Mutational study of a minibinder against a DUF6597 protein

The target was a DUF6597 domain-containing protein from Bacteroidales.

Target sequence: MVQDEFQFYKPCKFLQPYVRYYWVFKSYQPLNTLTFPIGCPQIIFHKRTPLYILELKTAQSGFTISGQVNYPSHLYVDGNVEMIVVVFQPYVLKAFLNLPISLLHNQEISGYDLENAELKQLAAQIFDCEDANSCITRITGLPLL

Starting binder sequence: MTADERLAEWSRRRLNLSDSQAERLVRNLKAMFRAGDPAKGAVQQLFKMSFGRELSEEDLDELYDRARRAYGN

Predicted starting complex, target first:
Amino acid sequence: MVQDEFQFYKPCKFLQPYVRYYWVFKSYQPLNTLTFPIGCPQIIFHKRTPLYILELKTAQSGFTISGQVNYPSHLYVDGNVEMIVVVFQPYVLKAFLNLPISLLHNQEISGYDLENAELKQLAAQIFDCEDANSCITRITGLPLL
Amino acid sequence: MTADERLAEWSRRRLNLSDSQAERLVRNLKAMFRAGDPAKGAVQQLFKMSFGRELSEEDLDELYDRARRAYGN
């Protein structure tokens, strides 16, 4: 259908050294596509149906951390997508989350599996917002650390 | 001719997009580059999610360069 929507947000000045940008994708249509590696780590919040990753044979967590992945992935969902994505500058996830690169290299992990209370609190705030665009607007003004 | 119109015209001709598809692509690329400095792979991802097909490496390179010249910081 013609209801696919992208929105892009600039991080606040304080966060710009760490966050490249945010984006929101909302669609009621099925998504079936092959992604290409972007070379930047990401945090993905799924406010509705998470994406299924064929190569991993599993759906993403509602709070997903994707490291620097250098292979394409097949993404599937049968509709009702609403995702908020934080795109980080390179190497920031290692420094920001204090995680070993081996944990993030070519890996997607659940953010719920991290021992990072501040990040889990951020996820809770995002999921408590009723509108993804409103959540992103609030987040652009909040320090992450 | 505006940068938006130039990129839309190139996209219609080179990428075989309709008028509405080209306008949608240009709007999203403009917003993306204004928000940050996206990597080339992010532009491919945007295109694939928008239109369900993959750009050749050559077309992706040129789309990225055109969008970056028009809207990049």
């Amino acid at each position: 259908m013609v209801q696919d929507e992208f929105q892009f947000y600039k991080p606040c000045k304080f966060l710009q050294p760490y966050v490249r940008y945010y984006w929101v994708f909302k669609s009621y249509q099925p998504l079936n596509t092959l992604t290409f590696p972007i070379g930047c780590p990401q945090i993905i919040f799924h406010k509705r149906t998470p994406l299924y990753i064929l190569e991993l044979k599993t759906a993403q967590s509602g709070f997903t951390i994707s490291g620097q992945v250098n292979y394409p992935s097949h993404l599937y969902v049968d509709g009702n997508v609403e995702m908020i994505v934080v795109v980080f500058q390179p190497y920031v996830l290692k420094a920001f989350l204090n995680l070993p690169i081996s944990l993030l290299h070519n890996q997607e992990i659940s953010g719920y599996d991290l021992e990072n209370a501040e990040l889990k609190q951020l996820a809770a705030q995002i999921f408590d917002c009723e509108d993804a665009n409103s959540c992103i607007t609030r987040i652009t003004g909040l320090p992450l650390l | 001719m505006t940068a938006d119109e130039r990129l839309a015209e190139w996209s219609r001709r080179r990428l075989n997009l309709s008028d509405s598809q080209a306008e949608r692509l240009v709007r999203n690329l403009k917003a993306m580059f204004r928000a940050g400095d996206p990597a080339k792979g992010a532009v491919q991802q945007l295109f694939k999610m928008s239109f369900g097909r993959e750009l050749s490496e050559e077309d992706l390179d040129e789309l990225y360069d055109r969008a970056r010249r028009a809207y990049g910081n």

All structures and binding outcomes described here came from computation rather than experiment.

1. The first round introduced R34Y/A35V/A39Y/Q45Y, and the modelled interaction became much weaker than that of the starting design. Binder A35, in helix 2, had rested against target F8 and Y9, while the other three residues had only grazed the target. The variant could not be placed reliably. Added bulk may have crowded the interface, but no single mutation could be blamed.

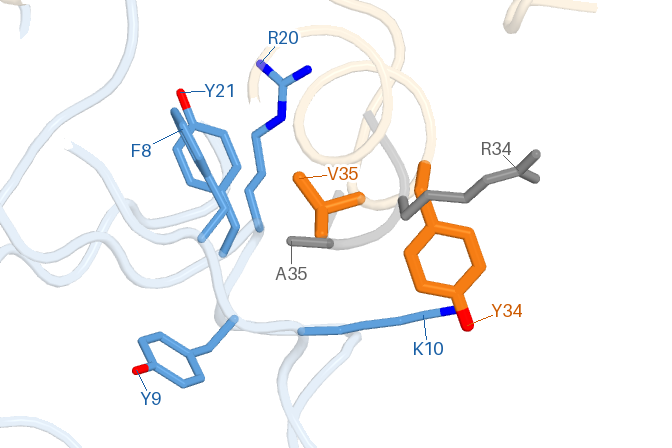
A35V and R34Y near target F8, Y9 and K10, with old side chains in gray, new ones in orange and target residues in blue. Throughout, dashed lines are the polar contacts of just the one model drawn; the text goes by what most predictions agree on, which may be fewer bonds.

2. M32K/D37Y/L46R/K48E, also made on the starting design, gave a far poorer predicted binder. Binder M32 and L46 had lain against target F8 and F6, D37 had formed a salt bridge and a backbone hydrogen bond with target R20, and K48 had hydrogen-bonded to the backbone of target L34. No dependable binding arrangement remained. Placing charges where nonpolar side chains had met aromatic rings was one plausible cause.

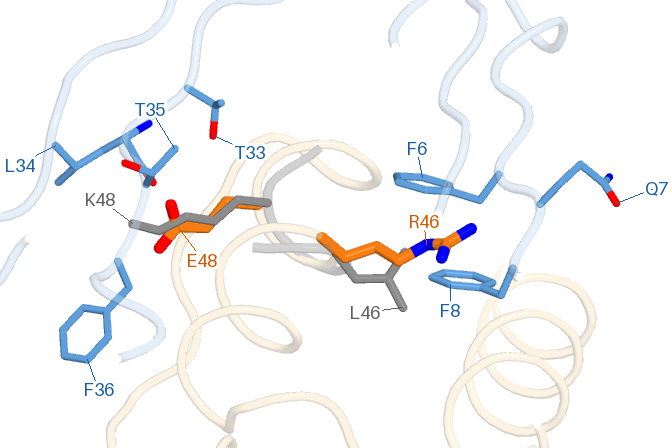
K48E and L46R overlaid on the earlier pose, with target F6, F8 and L34.

3. With R24N alone, the modelled interaction weakened sharply and the binder's position became uncertain. This helix 2 arginine had made no persistent contact with the target, so the contacts did not explain the loss.

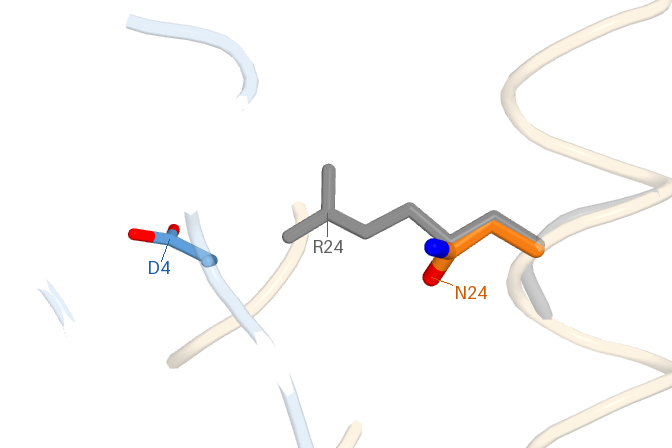
R24N overlaid on the earlier pose, near target D4.

4. A3K/L15F/R34N/D37N produced a better predicted binder, and all four mutations were carried forward. Binder positions 3 and 15, in helix 1, had no steady target contact before or after, and N34 brushed target K10 as the arginine had. In the loop, N37 gave up the salt bridge to target R20 but kept the backbone hydrogen bond, suggesting that the charge pair was dispensable. Binder K48 also gained contact with target T33 and lost its hydrogen bond to target L34. The improvement could not be assigned to any one mutation.

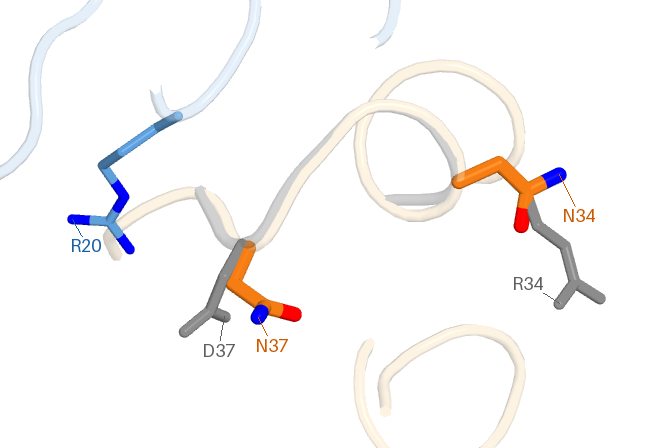
D37N and R34N, shown with target R20.

5. A31L made the modelled interaction much weaker than in the best design so far. The helix 2 alanine had touched target F8, whereas leucine reached target F8, Y9 and K10, and the binder shifted. Binder N28 moved from target F6 to F8, and M32 met target Y21. Binder A35 left target F8 and Y9 and formed a backbone hydrogen bond with target R20. The larger side chain apparently pushed the helix out of a closer fit.

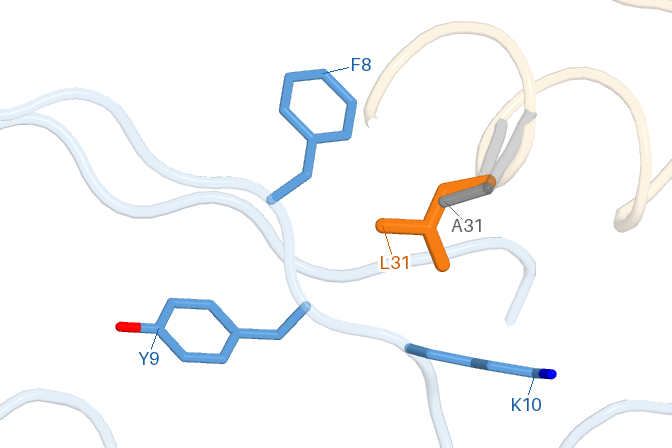
A31L with target F8, Y9 and K10, the old binder overlaid on the new pose.

6. A far poorer predicted binder resulted from G41N. This helix 3 glycine had sat at the edge of target F36, P37 and I38, and the asparagine variant had no well-defined placement. The absence of a side chain may have been what let the helix approach this target loop.

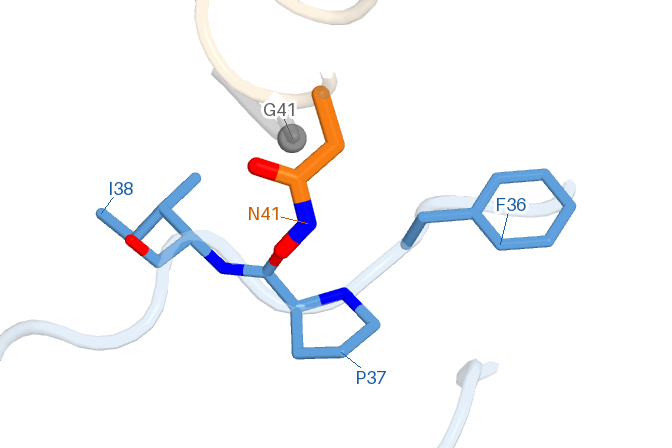
G41N beside target F36, P37 and I38.

7. The combination N28M/G41M/A42M/M49Y greatly weakened the modelled interaction, leaving no credible complex. Binder M49, in helix 3, had occupied a hydrophobic patch formed by target F6, W23, F25 and L31, and N28 had contacted target F6. Binder G41 and A42 had made only marginal contact. A rigid tyrosine might have fitted the patch less well than flexible methionine, although filling position 41 again could have been enough.

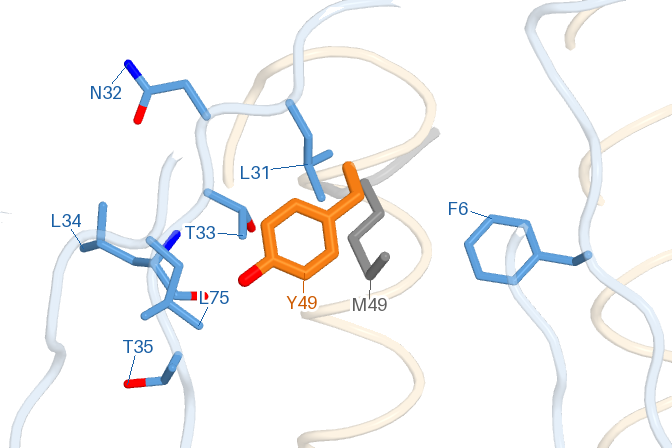
M49Y overlaid on the earlier pose, with target F6, L31 and T33.

8. N34F/A35V/Q44V/S50L was a much poorer predicted binder than the best design so far, and its docking was unresolved. The mutations replaced binder A35 against target F8 and Y9, and Q44 against target F36, along with two residues that had only skimmed target K10 and F6. Greater hydrophobicity was not sufficient here. The variant shared A35V with round 1, but neither round isolated it.

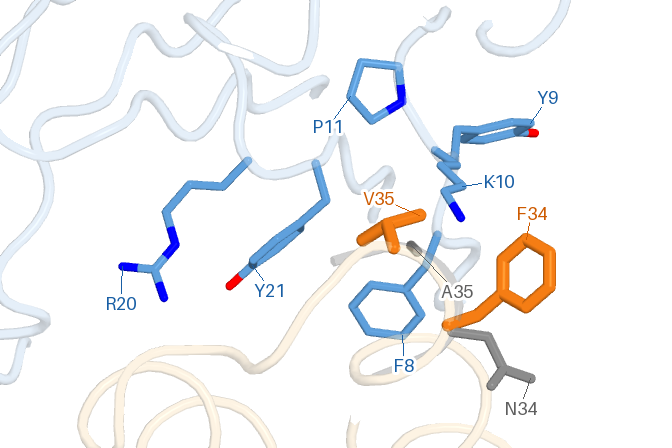
A35V and N34F overlaid on the earlier pose, near target F8, Y9 and K10.

9. The modelled interaction was far weaker with A35S/G36N/A42G/E54S, and no reliable pose emerged. Binder A35 had contacted target F8 and Y9, and E54 had lain on target F36, while G36 and A42 had both grazed target Y21. The serines offered less nonpolar surface, and moving a glycine from loop to helix could have disturbed the backbone. These effects could not be separated.

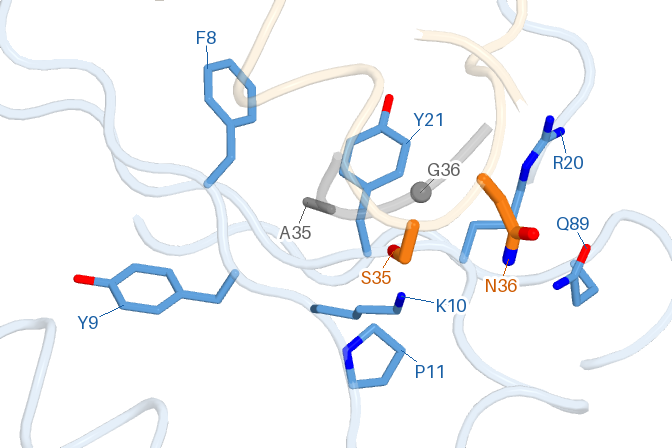
A35S and G36N overlaid on the earlier pose, with target F8, Y9, R20 and Y21.

10. P38K yielded a far poorer predicted binder, with no settled position on the target. The loop proline had rested against target Y21. Its ring probably both suited the aromatic surface and stiffened the loop, whereas lysine was flexible and brought a positive charge near target R20.

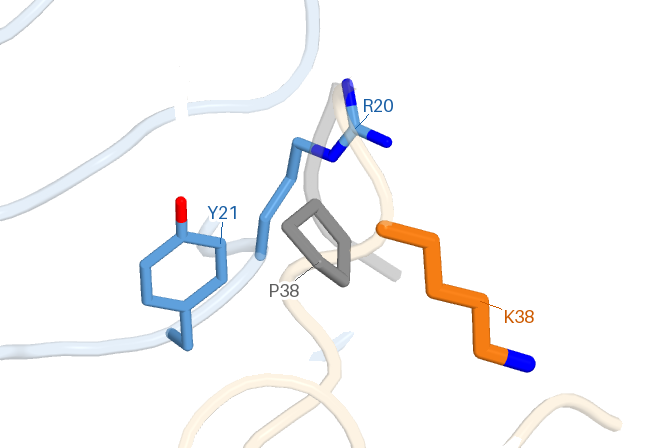
P38K overlaid on the earlier pose, beside target R20 and Y21.

11. After A35P, the modelled interaction was much weaker and the complex could not be modelled with confidence. Proline lacks the amide hydrogen needed for helical hydrogen bonding and may have distorted helix 2 where the alanine had met target F8 and Y9. Together with the valine and serine variants, this suggested a site suited to a small, nonpolar, helix-favoring residue.

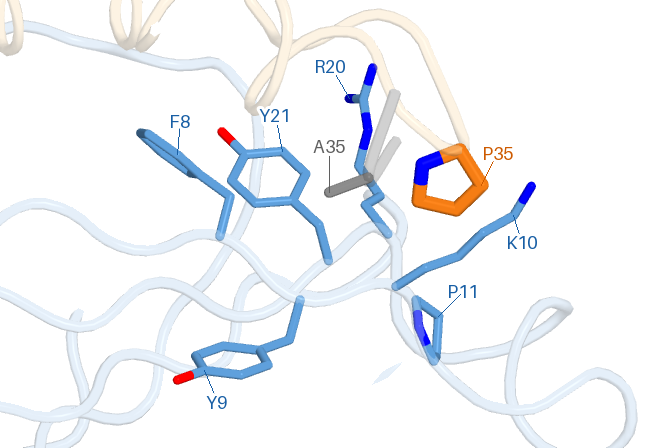
A35P overlaid on the earlier pose, against target F8 and Y9.

12. M32L/Q45F/K48H/S50V also gave a much poorer predicted binder, whose orientation was undetermined. Binder M32 had contacted target F8, and K48 had lain along target T33 and L34. Binder Q45 had lightly touched target W23, T35 and F36, and S50 had brushed target F6. Branched or ring-shaped replacements may have fitted badly, but their individual effects were unknown.

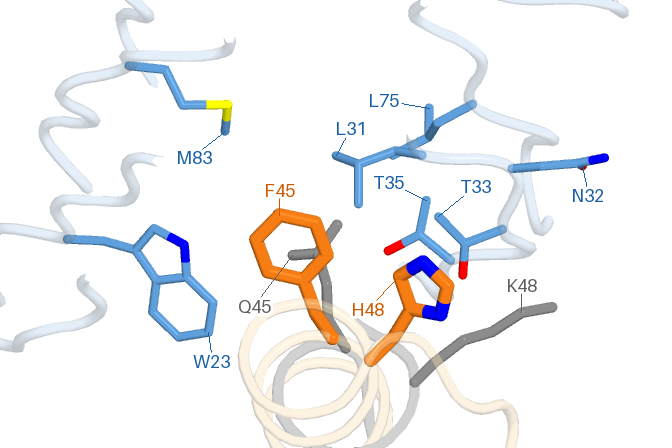
Q45F and K48H near target W23, T33 and T35.

13. R24Q weakened the modelled interaction, though less severely than R24N had in its round. In the best design so far, binder R24 had just reached target Q3, whereas glutamine made no lasting contact. Binder K48 also exchanged its contact with target T33 for a hydrogen bond to the backbone of target L34. Both neutral replacements fared worse, so attraction to the acidic target D4 and E5 may have mattered.

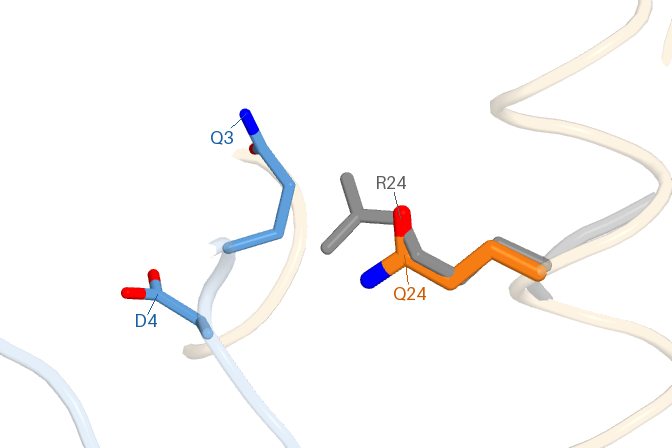
R24Q near target Q3 and D4.

14. E54M strengthened the modelled interaction and was kept. Both glutamate and methionine at this binder loop position lay against target F36, and binder Q45 now settled against that ring too. An uncharged, flexible side chain probably suited the phenylalanine better than a carboxylate did.

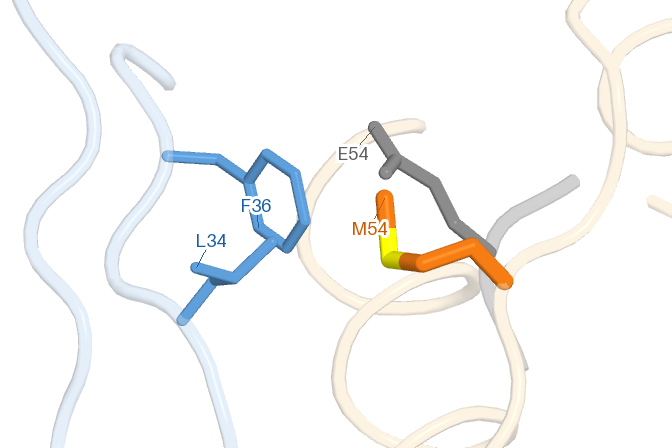
E54M with target L34 and F36.

15. Made on the design carrying M54, G36W was a far poorer predicted binder and lacked a trustworthy pose. The loop glycine had only just touched target R20 and Y21. Tryptophan may have been too large for the space, or the turn may have needed glycine's backbone freedom, which would also fit the asparagine variant of round 9.

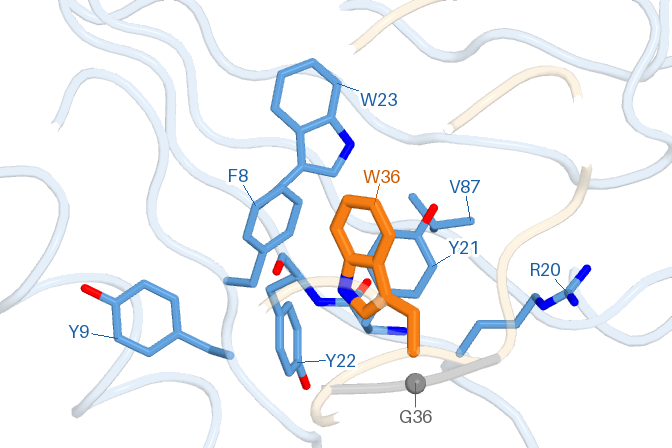
G36W overlaid on the earlier pose, near target R20 and Y21.

16. With K48F, the modelled interaction grew stronger, and the mutation was retained. In the best design so far, the helix 3 lysine had contacted only target T33, whereas phenylalanine covered target T33, L34 and F36. Binder Q45 also gained hydrogen bonds to target T33 and the backbone of target F36. A large nonpolar ring apparently matched this surface well. The more polar glutamate and histidine had appeared here only alongside other mutations, so they offered no direct comparison.

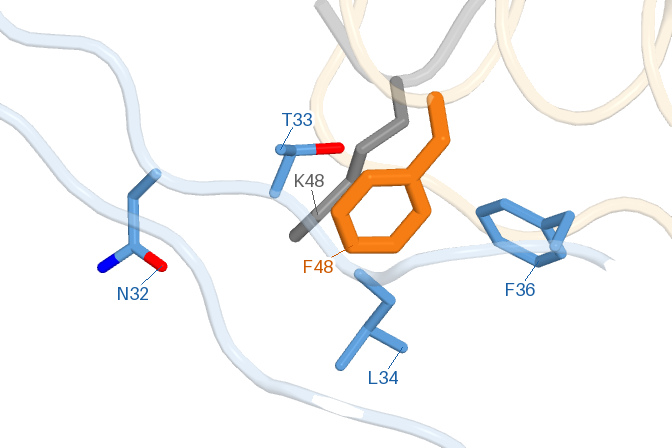
K48F with target T33, L34 and F36.

The best design overall carried A3K/L15F/R34N/D37N/K48F/E54M. It was a far better predicted binder than the starting design, and its interface was modelled with confidence.

Final binder sequence: MTKDERLAEWSRRRFNLSDSQAERLVRNLKAMFNAGNPAKGAVQQLFFMSFGRMLSEEDLDELYDRARRAYGN

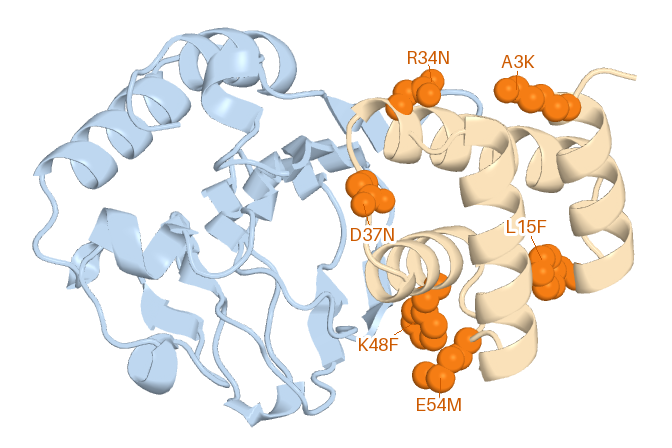
The final complex, with the target in pale blue, the binder in pale orange and side chains that differ from the start as orange spheres.

The predictions favored a binder that covered the target's aromatic residues closely. In the final model, binder N28 and L46 met target F6, and A31, M32 and A35 met target F8, with A35 also touching target Y9. Binder M49 lay on target F6, W23, F25 and L31. In the loop, binder N37 made a backbone hydrogen bond with target R20, while P38 and A39 rested on target Y21 and I38. Binder Q44, Q45, F48 and M54 gathered around target F36, with Q45 hydrogen-bonding to target T33 and the backbone of target L34 and F36. Binder R24 and R27 formed salt bridges with target E5 and D4, respectively.

Single mutations gave the clearest guidance. At binder positions 48 and 54, the predictions favored large nonpolar side chains over charged ones. They also favored keeping alanine at 31 and 35, glycine at 36 and 41, proline at 38 and arginine at 24. The changes to avoid were added bulk at the small residues, even those with little contact, proline at 35, lysine at 38 and neutral amides at 24. Keeping nonpolar M32, L46 and M49 was consistent with the models, although these positions were only ever changed in combination.